# Mutating a minibinder against a Dictyostelium kinase

The target is probable myosin light chain kinase DDB_G0282429 from Dictyostelium discoideum.

Target sequence: MDRMDSSDEEIDNISDDELQSGDEIEVESSNSPLRLNYILGNEIGRGAFSIVREATSRATGTKVAIKSINTRFIKNKLLMREIEIMKKVGDHPNILKLYEVYETTKHLHLVLELVTGGELFDKIVQRGEYSEQDASKIVRQIVSAVGHLHANGIAHRDLKPQNLLCAGEEGDDIRVADFGLSKIFGDGDYLETCCGSPEYVAPEVLECKPYDKACDLWSVGVITYVLLTGCFPFWDKNNAVLYEKIRNVDYGWPEGLEVSNEAKDLVSHLIEKNPEKRFTFEQCLIHPWVTGEGVSNARKIKPFQQQQPNNR

Starting binder: RRRRRRRRRRARRLWLAYMSNQLRLIRAVFAVERDDDDDDSRREFQRALREFRRAFRDFRRALREL

Computed backbone of the complex, before any changes:
């Protein structure tokens, strides 16, 4: 759930029902460029700001997903140059492809790779059996995707469970989604900064700094911790204590849970307060736990588990 | 019978929402740490904290109903 309006609070995780009555996708004319190129099918998903439909390319017969965002939620327009960079950089096996963008007065339509496996964490919970070897393979794909973005001067900045999709029913073929979209909701100019130099970082482009990329790797660390434990690393009933735990990186591992030393080592370099010491994607890609060489097959992980949050 | 299966699905959805809100809260904390004079960052932190607490309460309630 991304909140963009810093001056107006407007909440938040808007329920799916709030968009249903205001859905304006059905008003696109049959002559619109979108409908001239695609046959729109059924709704397959809905978020706080968007509706996703299955569609078929008229030119190729290929099934795609079309994510439609009502323009009332858009604070910053995507430039054509930014769109072309997103399309080029998104050409990676673990990044959800962006094929085209259509903008109308009422909607921004993103034509995306269609995947049917759902969200990663939901699939893992449904699966029931899960090992560190499974987690390693998943994290390797996430790091590969994030690394590809970083190598092209782009930070994701909103890496979260909803952006980790499965291409198939087995839950082992990952797509990282929605990189660069935080700009349109008012999160500043992050994509514009990265897109200003697709091959080289321009001297004036300071917002795609090492700490922007380091934030993505922190998120990979938290995601890895959750994959290993089924828990969140930081919790306290007191707001000030919770804040201090996060900023001081004060976490531990649940008692009675066997997590390998290699996994703990990787997480310790990702959930690292100093962004200059935090692993880059290159360091992650050669780490034994990520390559698979240091991976334990010890125990099955039950991500949907009734655990009390605790400090250790 | 089917009520138990629906309750389990709802509890799983709420767990996923809780996890997602934790990442949002973490990003908000570091935004404030980076520039604590930025009113926008402080407002986002307060929003993220509220959503995190709500998601936790909803999840815990769903667990008790299992």
């Amino acid at each position: 759930m991304d909140r963009m309006d810093s001056s107006d609070e407007e909440i938040d995780n808007i329920s799916d029902d709030e968009l249903q009555s205001g859905d304006e996708i059905e008003v696109e004319s049959s002559n619109s460029p979108l409908r001239l190129n695609y046959i729109l099918g059924n709704e397959i998903g809905r978020g706080a700001f968007s509706i996703v439909r299955e569609a078929t390319s008229r030119a190729t017969g290929t099934k795609v997903a079309i994510k439609s965002i009502n323009t009332r939620f858009i604070k910053n327009k995507l430039l054509m140059r930014e769109i072309e960079i997103m399309k080029k950089v998104g050409d990676h096996p673990n990044i959800l492809k962006l094929y085209e963008v259509y903008e109308t007065t009422k909607h921004l339509h993103l034509v995306l790779e269609l995947v049917t496996g759902g969200e990663l964490f939901d699939k893992i919970v449904q699966r029931g059996e899960y090992s560190e070897q499974d987690a390693s393979k998943i994290v390797r794909q996430i790091v590969s995707a994030v690394g590809h973005l970083h190598a092209n001067g782009i930070a994701h900045r909103d890496l979260k469970p909803q952006n980790l999709l499965c291409a198939g029913e087995e839950g082992d073929d990952i797509r990282v989604a929605d990189f660069g979209l935080s700009k349109i909701f008012g999160d500043g100019d992050y994509l514009e900064t990265c897109c200003g130099s697709p091959e080289y970082v321009a001297p004036e482009v300071l917002e795609c700094k090492p700490y922007d990329k380091a934030c993505d790797l922190w998120s990979v660390g938290v995601i890895t911790y959750v994959l290993l434990t089924g828990c969140f690393p930081f919790w306290d009933k007191n707001n000030a204590v919770l804040y201090e735990k996060i900023r001081n990186v004060d976490y531990g591992w649940p008692e009675g849970l066997e997590v390998s030393n290699e996994a703990k080592d990787l997480v310790s370099h990702l959930i690292e307060k100093n962004p200059e010491k935090r692993f880059t994607f290159e360091q992650c890609l050669i780490h034994p736990w990520v390559t698979g060489e240091g991976v334990s097959n010890a125990r099955k992980i039950k991500p949907f588990q009734q655990q009390q949050p605790n400090n250790r | 019978r089917r009520r138990r299966r629906r309750r389990r699905r709802r509890a799983r959805r709420l767990w996923l929402a809780y996890m997602s809100n934790q990442l949002r809260l973490i990003r908000a904390v570091f935004a404030v740490e980076r520039d604590d004079d930025d009113d926008d960052s402080r407002r986002e932190f307060q929003r993220a904290l509220r959503e995190f607490r709500r998601a936790f309460r909803d999840f815990r309630r769903a667990l008790r109903e299992l």

All structures and binding changes here are computed predictions, not experimental observations.

## Trial 1: Gln22→Tyr/Phe59→Leu

Binder Gln22, in the first helix, rests on target Phe232; Phe59, in the second, grazes target Phe304. Do these mutations improve predicted binding?

Yes, and this becomes the best design so far. The binder shifts, and Tyr22 lies against target Val222, Phe232, Pro233 and Phe234, hydrogen-bonding to the Phe234 backbone. Leu59 only brushes target Pro309, so the tyrosine seems the likelier contributor, though neither is tested alone.

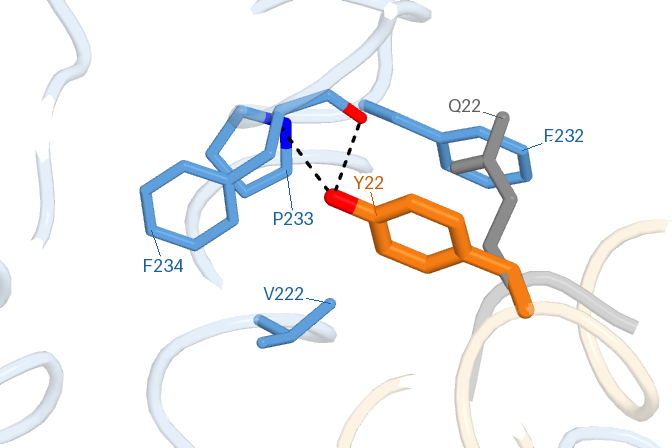
Gln22→Tyr beside target Val222 and Phe232–Phe234, with the old side chain gray, the new one orange and target residues blue. Each close-up shows one of several predicted models, with close polar atoms joined by dashes; some don't hold up in repeat predictions, and the text doesn't count them.

## Trial 2: Leu25→Gln

Binder Leu25 touches target Ile246. Is a glutamine here worth pursuing?

No, it is predicted to bind far worse. No reliable bound arrangement emerges, so contacts cannot explain the loss, but a polar amide may suit this greasy spot poorly.

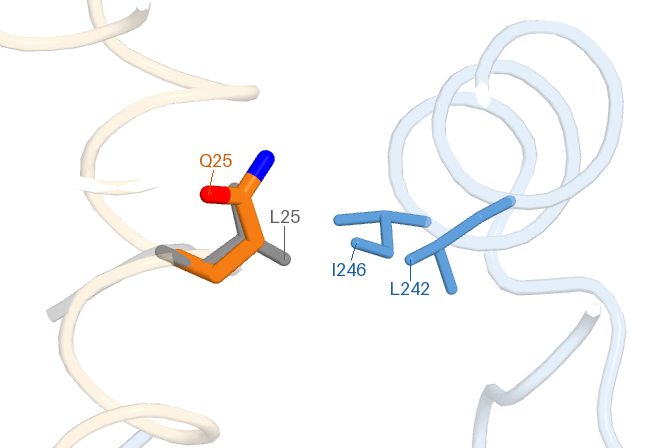
Leu25→Gln, overlaid on the earlier design's pose, near target Leu242 and Ile246.

## Trial 3: Tyr22→Ser/Glu44→Met

Binder Tyr22 covers the target patch around Phe232, while Glu44 makes no lasting contact. Is this variant's predicted binding stronger or weaker?

Much weaker. The binder moves, and Ser22 reaches only target Phe232, losing the backbone hydrogen bond. Met44 stays clear of the target, making the lost ring the more plausible cause.

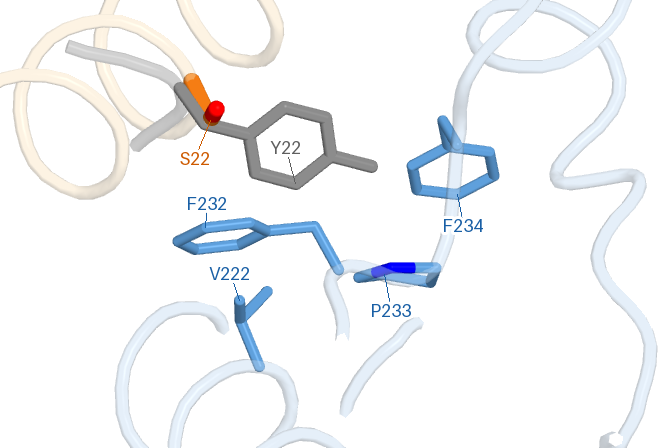
Tyr22→Ser beside target Val222 and Phe232–Phe234.

## Trial 4: Met19→Phe

Binder Met19 sits among target Phe121, Pro161, Ile223, Val226 and Phe232. Does the phenylalanine variant retain less predicted affinity than the best design so far?

No, it holds far more and takes over as the best design so far. Phe19 has the same neighbors, so a rigid ring probably fills this hydrophobic pocket more snugly than flexible methionine.

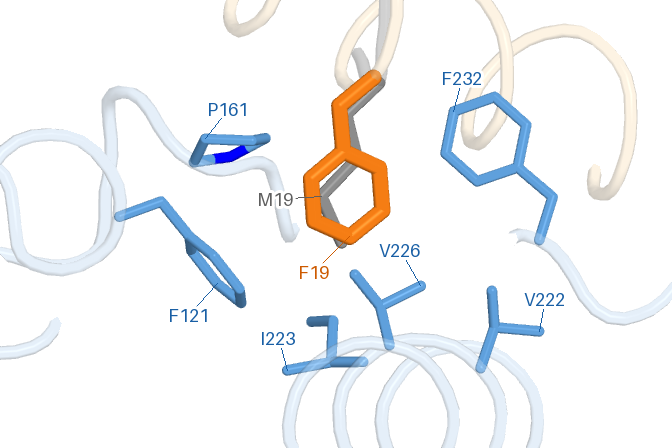
Met19→Phe among target Phe121, Pro161, Ile223, Val226 and Phe232.

## Trial 5: Tyr18→Trp

Binder Tyr18 leans on target Phe232 and hydrogen-bonds to target Trp235. Could tryptophan weaken the interaction?

Yes, it is predicted to, so Tyr18 stays. Trp18 touches both residues but lacks the hydrogen bond, which added nonpolar contact apparently cannot replace.

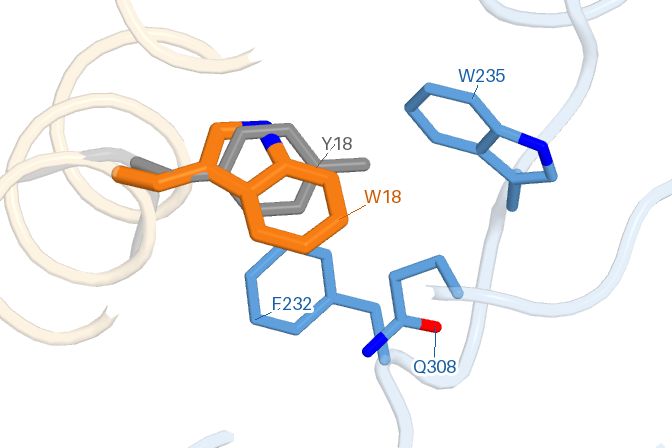
Tyr18→Trp near target Phe232, Trp235 and Gln308.

## Trial 6: Tyr22→Trp

Binder Tyr22 meets target Val222 and the Phe232–Phe234 loop. Is the larger ring an improvement?

No, predicted binding regresses sharply. Trp22 keeps those contacts, hydrogen bond included, but the binder shifts: its Phe19 leaves target Ile223, and its Leu23 leaves target Val222. The extra bulk may pry these neighbors loose.

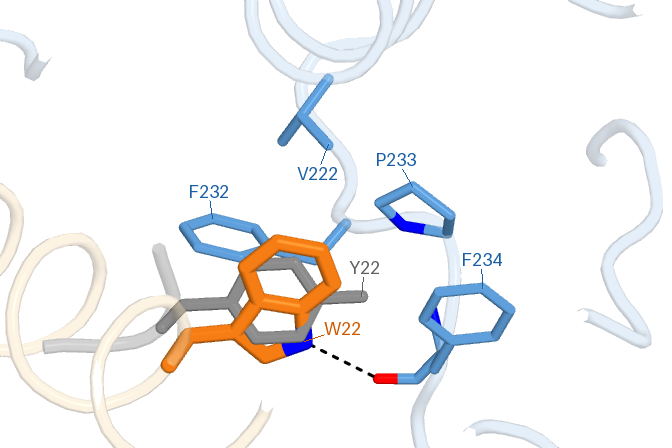
Tyr22→Trp against target Val222 and Phe232–Phe234.

## Trial 7: Leu23→Ala

Binder Leu23 nestles against target Lys160 and Val222. Is the alanine variant worth pursuing?

No, its computed binding is far worse. Ala23 makes no stable contact, and as the binder repositions, its Arg12 and Leu16 lose their usual packing. Leucine's nonpolar bulk likely helps seat the whole helix.

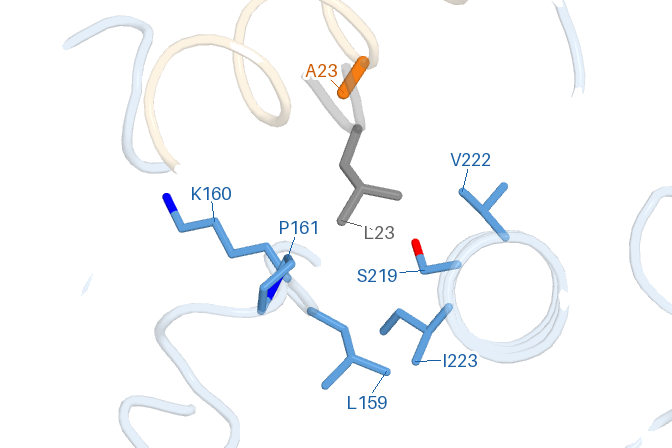
Leu23→Ala near target Lys160, Ser219, Val222 and Ile223.

## Trial 8: Phe30→Val

Binder Phe30 has no consistent target partner in the best design so far. Which word fits the valine variant's predicted binding, stronger or weaker?

Neither; it is about equal, and Phe30 stays. Val30 just skims target Cys215, suggesting that the ring contributes little here.

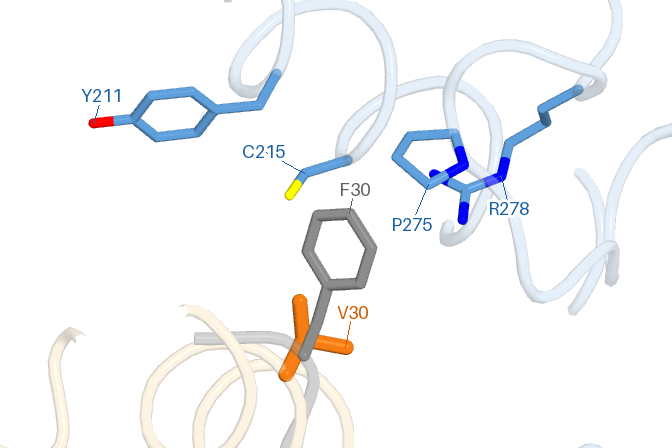
Phe30→Val near target Tyr211 and Cys215.

## Trial 9: Phe19→Trp/Leu23→His/Arg53→Gln

Binder Phe19 fills its pocket, and Leu23 touches target Lys160 and Val222. Binder Arg53, in the second helix, lies along target Lys237 and hydrogen-bonds to Asn239 and the Asp236 and Lys237 backbone. Does this variant retain less affinity?

Yes, far less by prediction. In a shifted pose, Trp19 trades target Phe121 and Val226 for Lys160 and Val222, His23 only grazes target Ser219, and Gln53 loses target Lys237. Crowding, added polarity and shorter reach could each contribute.

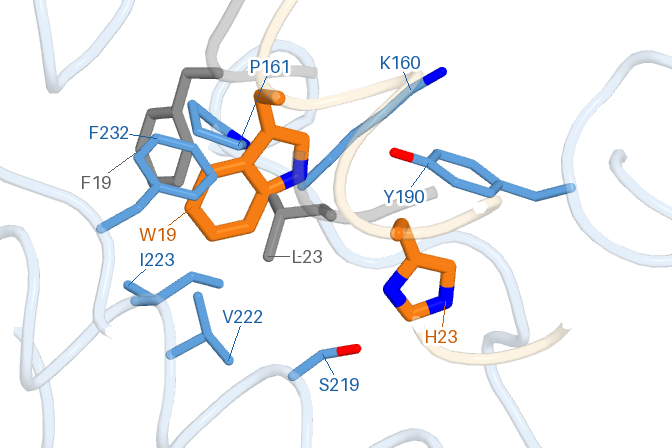
Phe19→Trp/Leu23→His among target Lys160, Pro161, Ser219, Val222 and Phe232.

## Trial 10: Phe19→Leu/Tyr22→His/Phe30→Met

Binder Phe19 and Tyr22 flank target Phe232, while Phe30 has no regular partner. Could these mutations weaken the interaction?

Yes, the predicted weakening is large. The binder shifts, Leu19 misses target Ile223, and His22 loses target Val222 and the Phe234 hydrogen bond. Met30 gains target Trp218 and a backbone hydrogen bond to target Tyr211, apparently too little to offset the smaller side chains at 19 and 22.

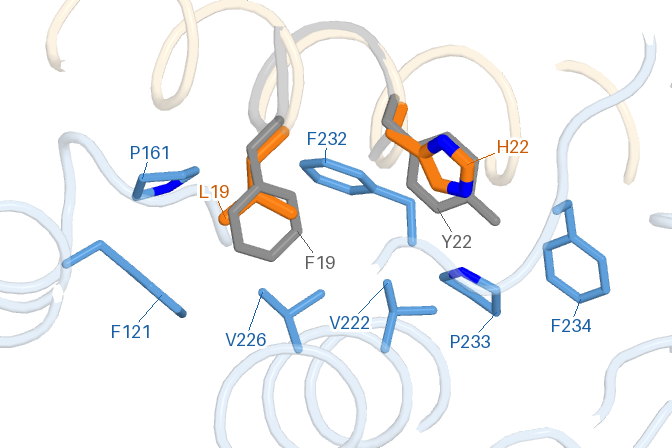
Phe19→Leu/Tyr22→His among target Phe121, Val222, Val226 and Phe232–Phe234.

## Trial 11: Ala11→His/Arg53→Gln

Binder Ala11 makes no lasting contact; Arg53 grips target Asp236, Lys237 and Asn239. Does this pair improve predicted binding?

No, it is a large regression. His11 finds no partner, and Gln53 keeps only the hydrogen bond to target Asn239 as the binder moves. Glutamine may be too short to hold this loop, though the histidine cannot be ruled out.

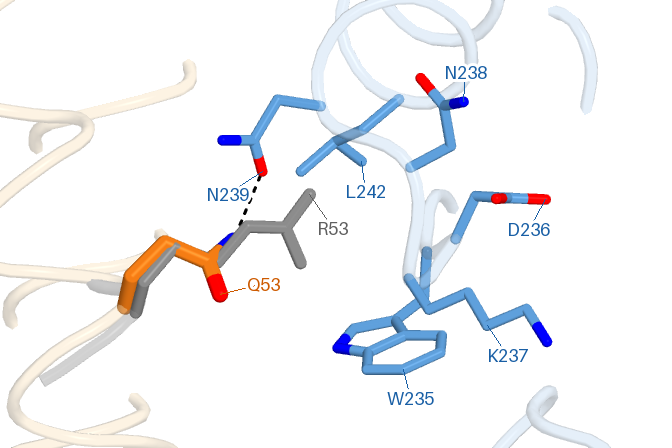
Arg53→Gln beside target Asp236, Lys237 and Asn239.

## Trial 12: Tyr22→Gln/Phe52→Glu/Phe56→Met

Binder Tyr22 covers the target's Phe232–Phe234 loop, Phe52 touches target Phe232 and Leu242, and Phe56 rests on target Trp235. Is this variant worth pursuing?

Not for binding, which is predicted to be about unchanged, so it is set aside. Gln22 packs less widely but keeps the hydrogen bond to target Phe234. Glu52 hydrogen-bonds to target Trp235, and Met56 touches both Trp235 and Pro309. These gains may balance the lost aromatic packing.

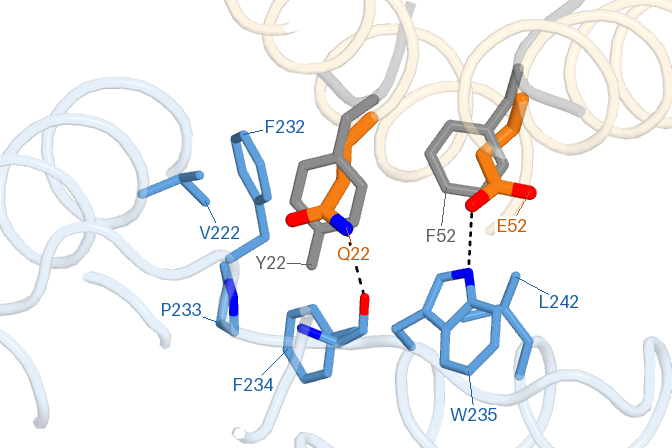
Tyr22→Gln/Phe52→Glu near target Phe232, Phe234, Trp235 and Leu242.

## Trial 13: Phe19→Tyr/Tyr22→Met/Arg27→Lys

Binder Phe19 and Tyr22 occupy adjoining hydrophobic sites. Binder Arg27 forms a salt bridge with target Asp158 and hydrogen-bonds to the target's Leu159 backbone. Is predicted binding stronger or weaker after these swaps?

Far weaker. There is no dependable pose, and so no contacts to explain it. Burying a hydroxyl at 19 is one possible cost, but any of the mutations could be responsible.

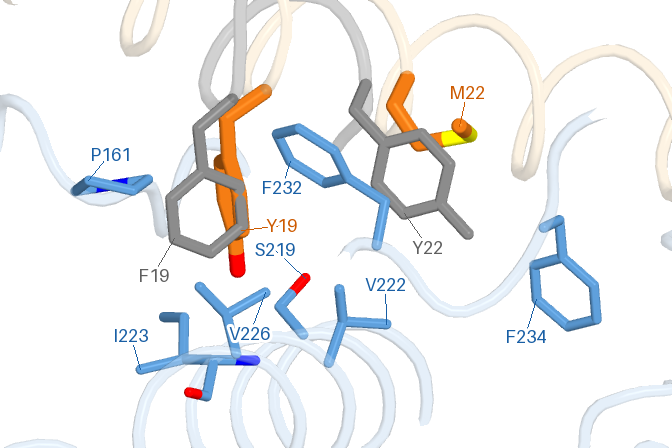
Phe19→Tyr/Tyr22→Met near target Pro161, Val222, Ile223, Phe232 and Phe234.

## Trial 14: Arg12→Val/Ala17→Tyr/Glu33→Gln

Binder Arg12 pairs with target Asp122 and lies on Val125 and Gln126. Binder Ala17 has no steady partner, and Glu33 pairs with target Arg247 and hydrogen-bonds to target Tyr243. Does this variant retain less predicted affinity?

Yes, it retains less. Val12 touches target Val125 and Phe304, Tyr17 brushes target Gln162, and Gln33 merely rests on target Arg247. Losing the salt bridges and the hydrogen bond is the likely cost.

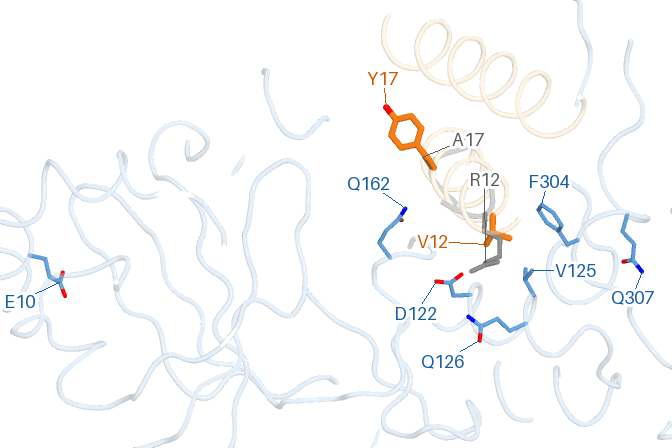
Arg12→Val/Ala17→Tyr near target Asp122, Val125, Gln162 and Phe304.

## Trial 15: Phe19→Ile/Arg27→Ile

Binder Phe19 reaches across its pocket, and Arg27 holds target Asp158 and Leu159. Could isoleucines here weaken the interaction?

Yes, a large drop is predicted. With the binder displaced, Ile19 falls short of target Ile223 and Val226, and Ile27 only skims target Arg157 and Ser219. An underfilled pocket and lost polar bonds may both matter.

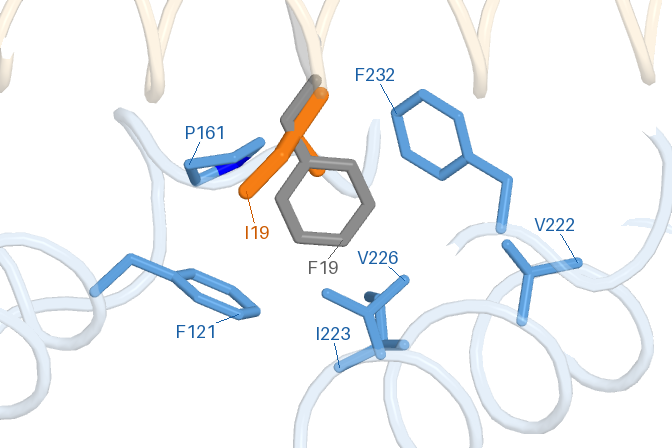
Phe19→Ile among target Phe121, Pro161, Ile223, Val226 and Phe232.

## Trial 16: Arg12→Leu/Val32→Ala

Binder Arg12 forms its salt bridge with target Asp122, and Val32 lightly touches target Tyr243. Is this variant an improvement?

No, predicted binding regresses. Leu12 contacts target Asp122 and Val125 but offers no charge, and Ala32 has no stable partner. The binder also shifts, costing its Tyr18 and Glu33 their hydrogen bonds. As in trial 14, the missing positive charge is a plausible cause.

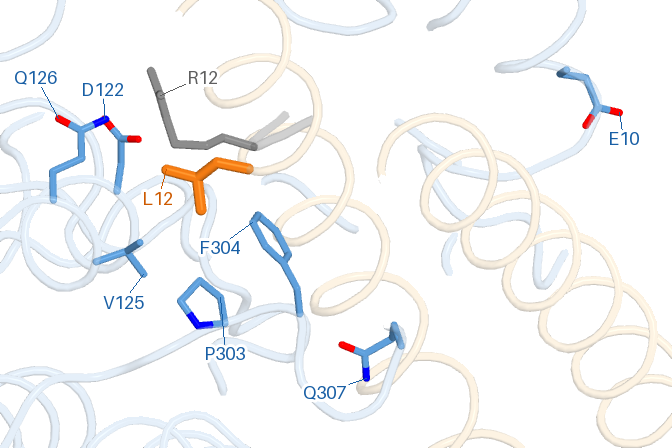
Arg12→Leu near target Asp122, Val125 and Gln126.

## Trial 17: Phe30→Leu/Arg53→Trp/Leu63→Arg

Binder Phe30 lacks a steady partner, Arg53 holds target Asp236, Lys237 and Asn239, and Leu63 touches target Gln308. Is this combination worth pursuing?

Yes, it is predicted to bind better and is kept. In an adjusted pose, Leu30 meets target Cys215 and Trp218, and its backbone hydrogen-bonds to target Tyr211. Trp53 spreads over target Trp235, Asp236 and Lys237 while keeping the Asn239 hydrogen bond, and Arg63 touches target Gln307. Broader packing probably helps, but no single mutation can be credited.

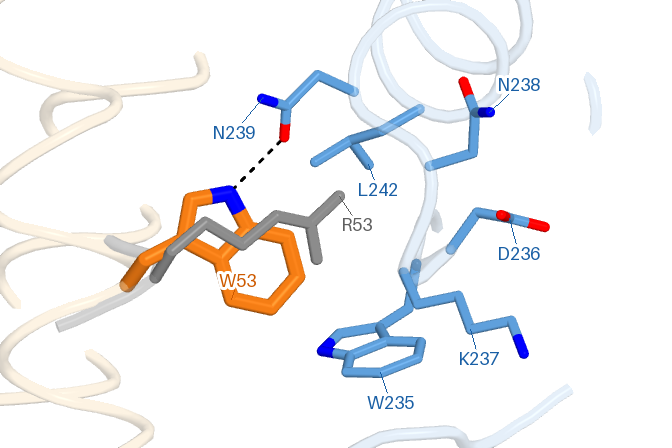
Arg53→Trp against target Trp235, Asp236, Lys237 and Asn239.

## The final design

The best design overall carries Met19→Phe/Gln22→Tyr/Phe30→Leu/Arg53→Trp/Phe59→Leu/Leu63→Arg. It is predicted to bind far better than the starting binder, with a confidently modelled interface.

Final binder: RRRRRRRRRRARRLWLAYFSNYLRLIRAVLAVERDDDDDDSRREFQRALREFWRAFRDLRRARREL

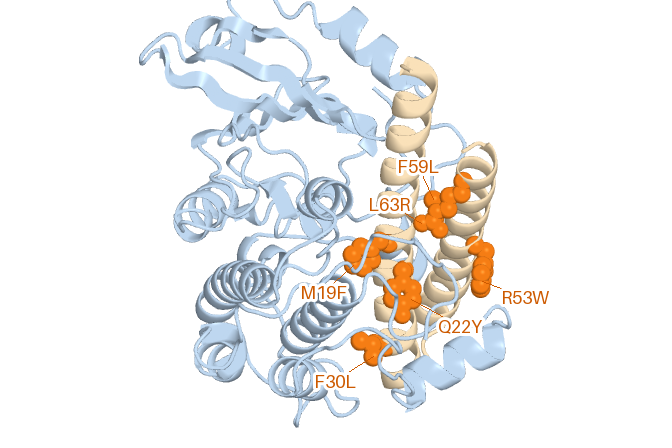
The final complex, with the target pale blue, the binder pale orange and side chains that differ from the start as orange spheres.

## What this target wants from a binder

The predictions favor a closely fitted hydrophobic face on the binder's first helix. Phenylalanine at 19 suits the target pocket around Phe121, Ile223 and Phe232, and leucine at 23 sits against target Lys160 and Val222. Tyrosine at 22 combines packing with a hydrogen bond to the target's Phe234 backbone, although glutamine is tolerated alongside mutations at 52 and 56.

Around this core, they favor binder Tyr18 for its hydrogen bond to target Trp235. Binder Arg12, Arg27 and Glu33 complement target Asp122, Asp158 and Arg247, though each is only tested in combination. In the second helix, a large side chain at 53, arginine or tryptophan, appears to suit the target's Trp235–Asn239 stretch. Position 30 looks more forgiving.

The predictions argue against tryptophan at 18 or 22, alanine at 23 and glutamine at 25. Less directly, they discourage replacing Phe19, placing serine at 22 or glutamine at 53, and removing the charged partners.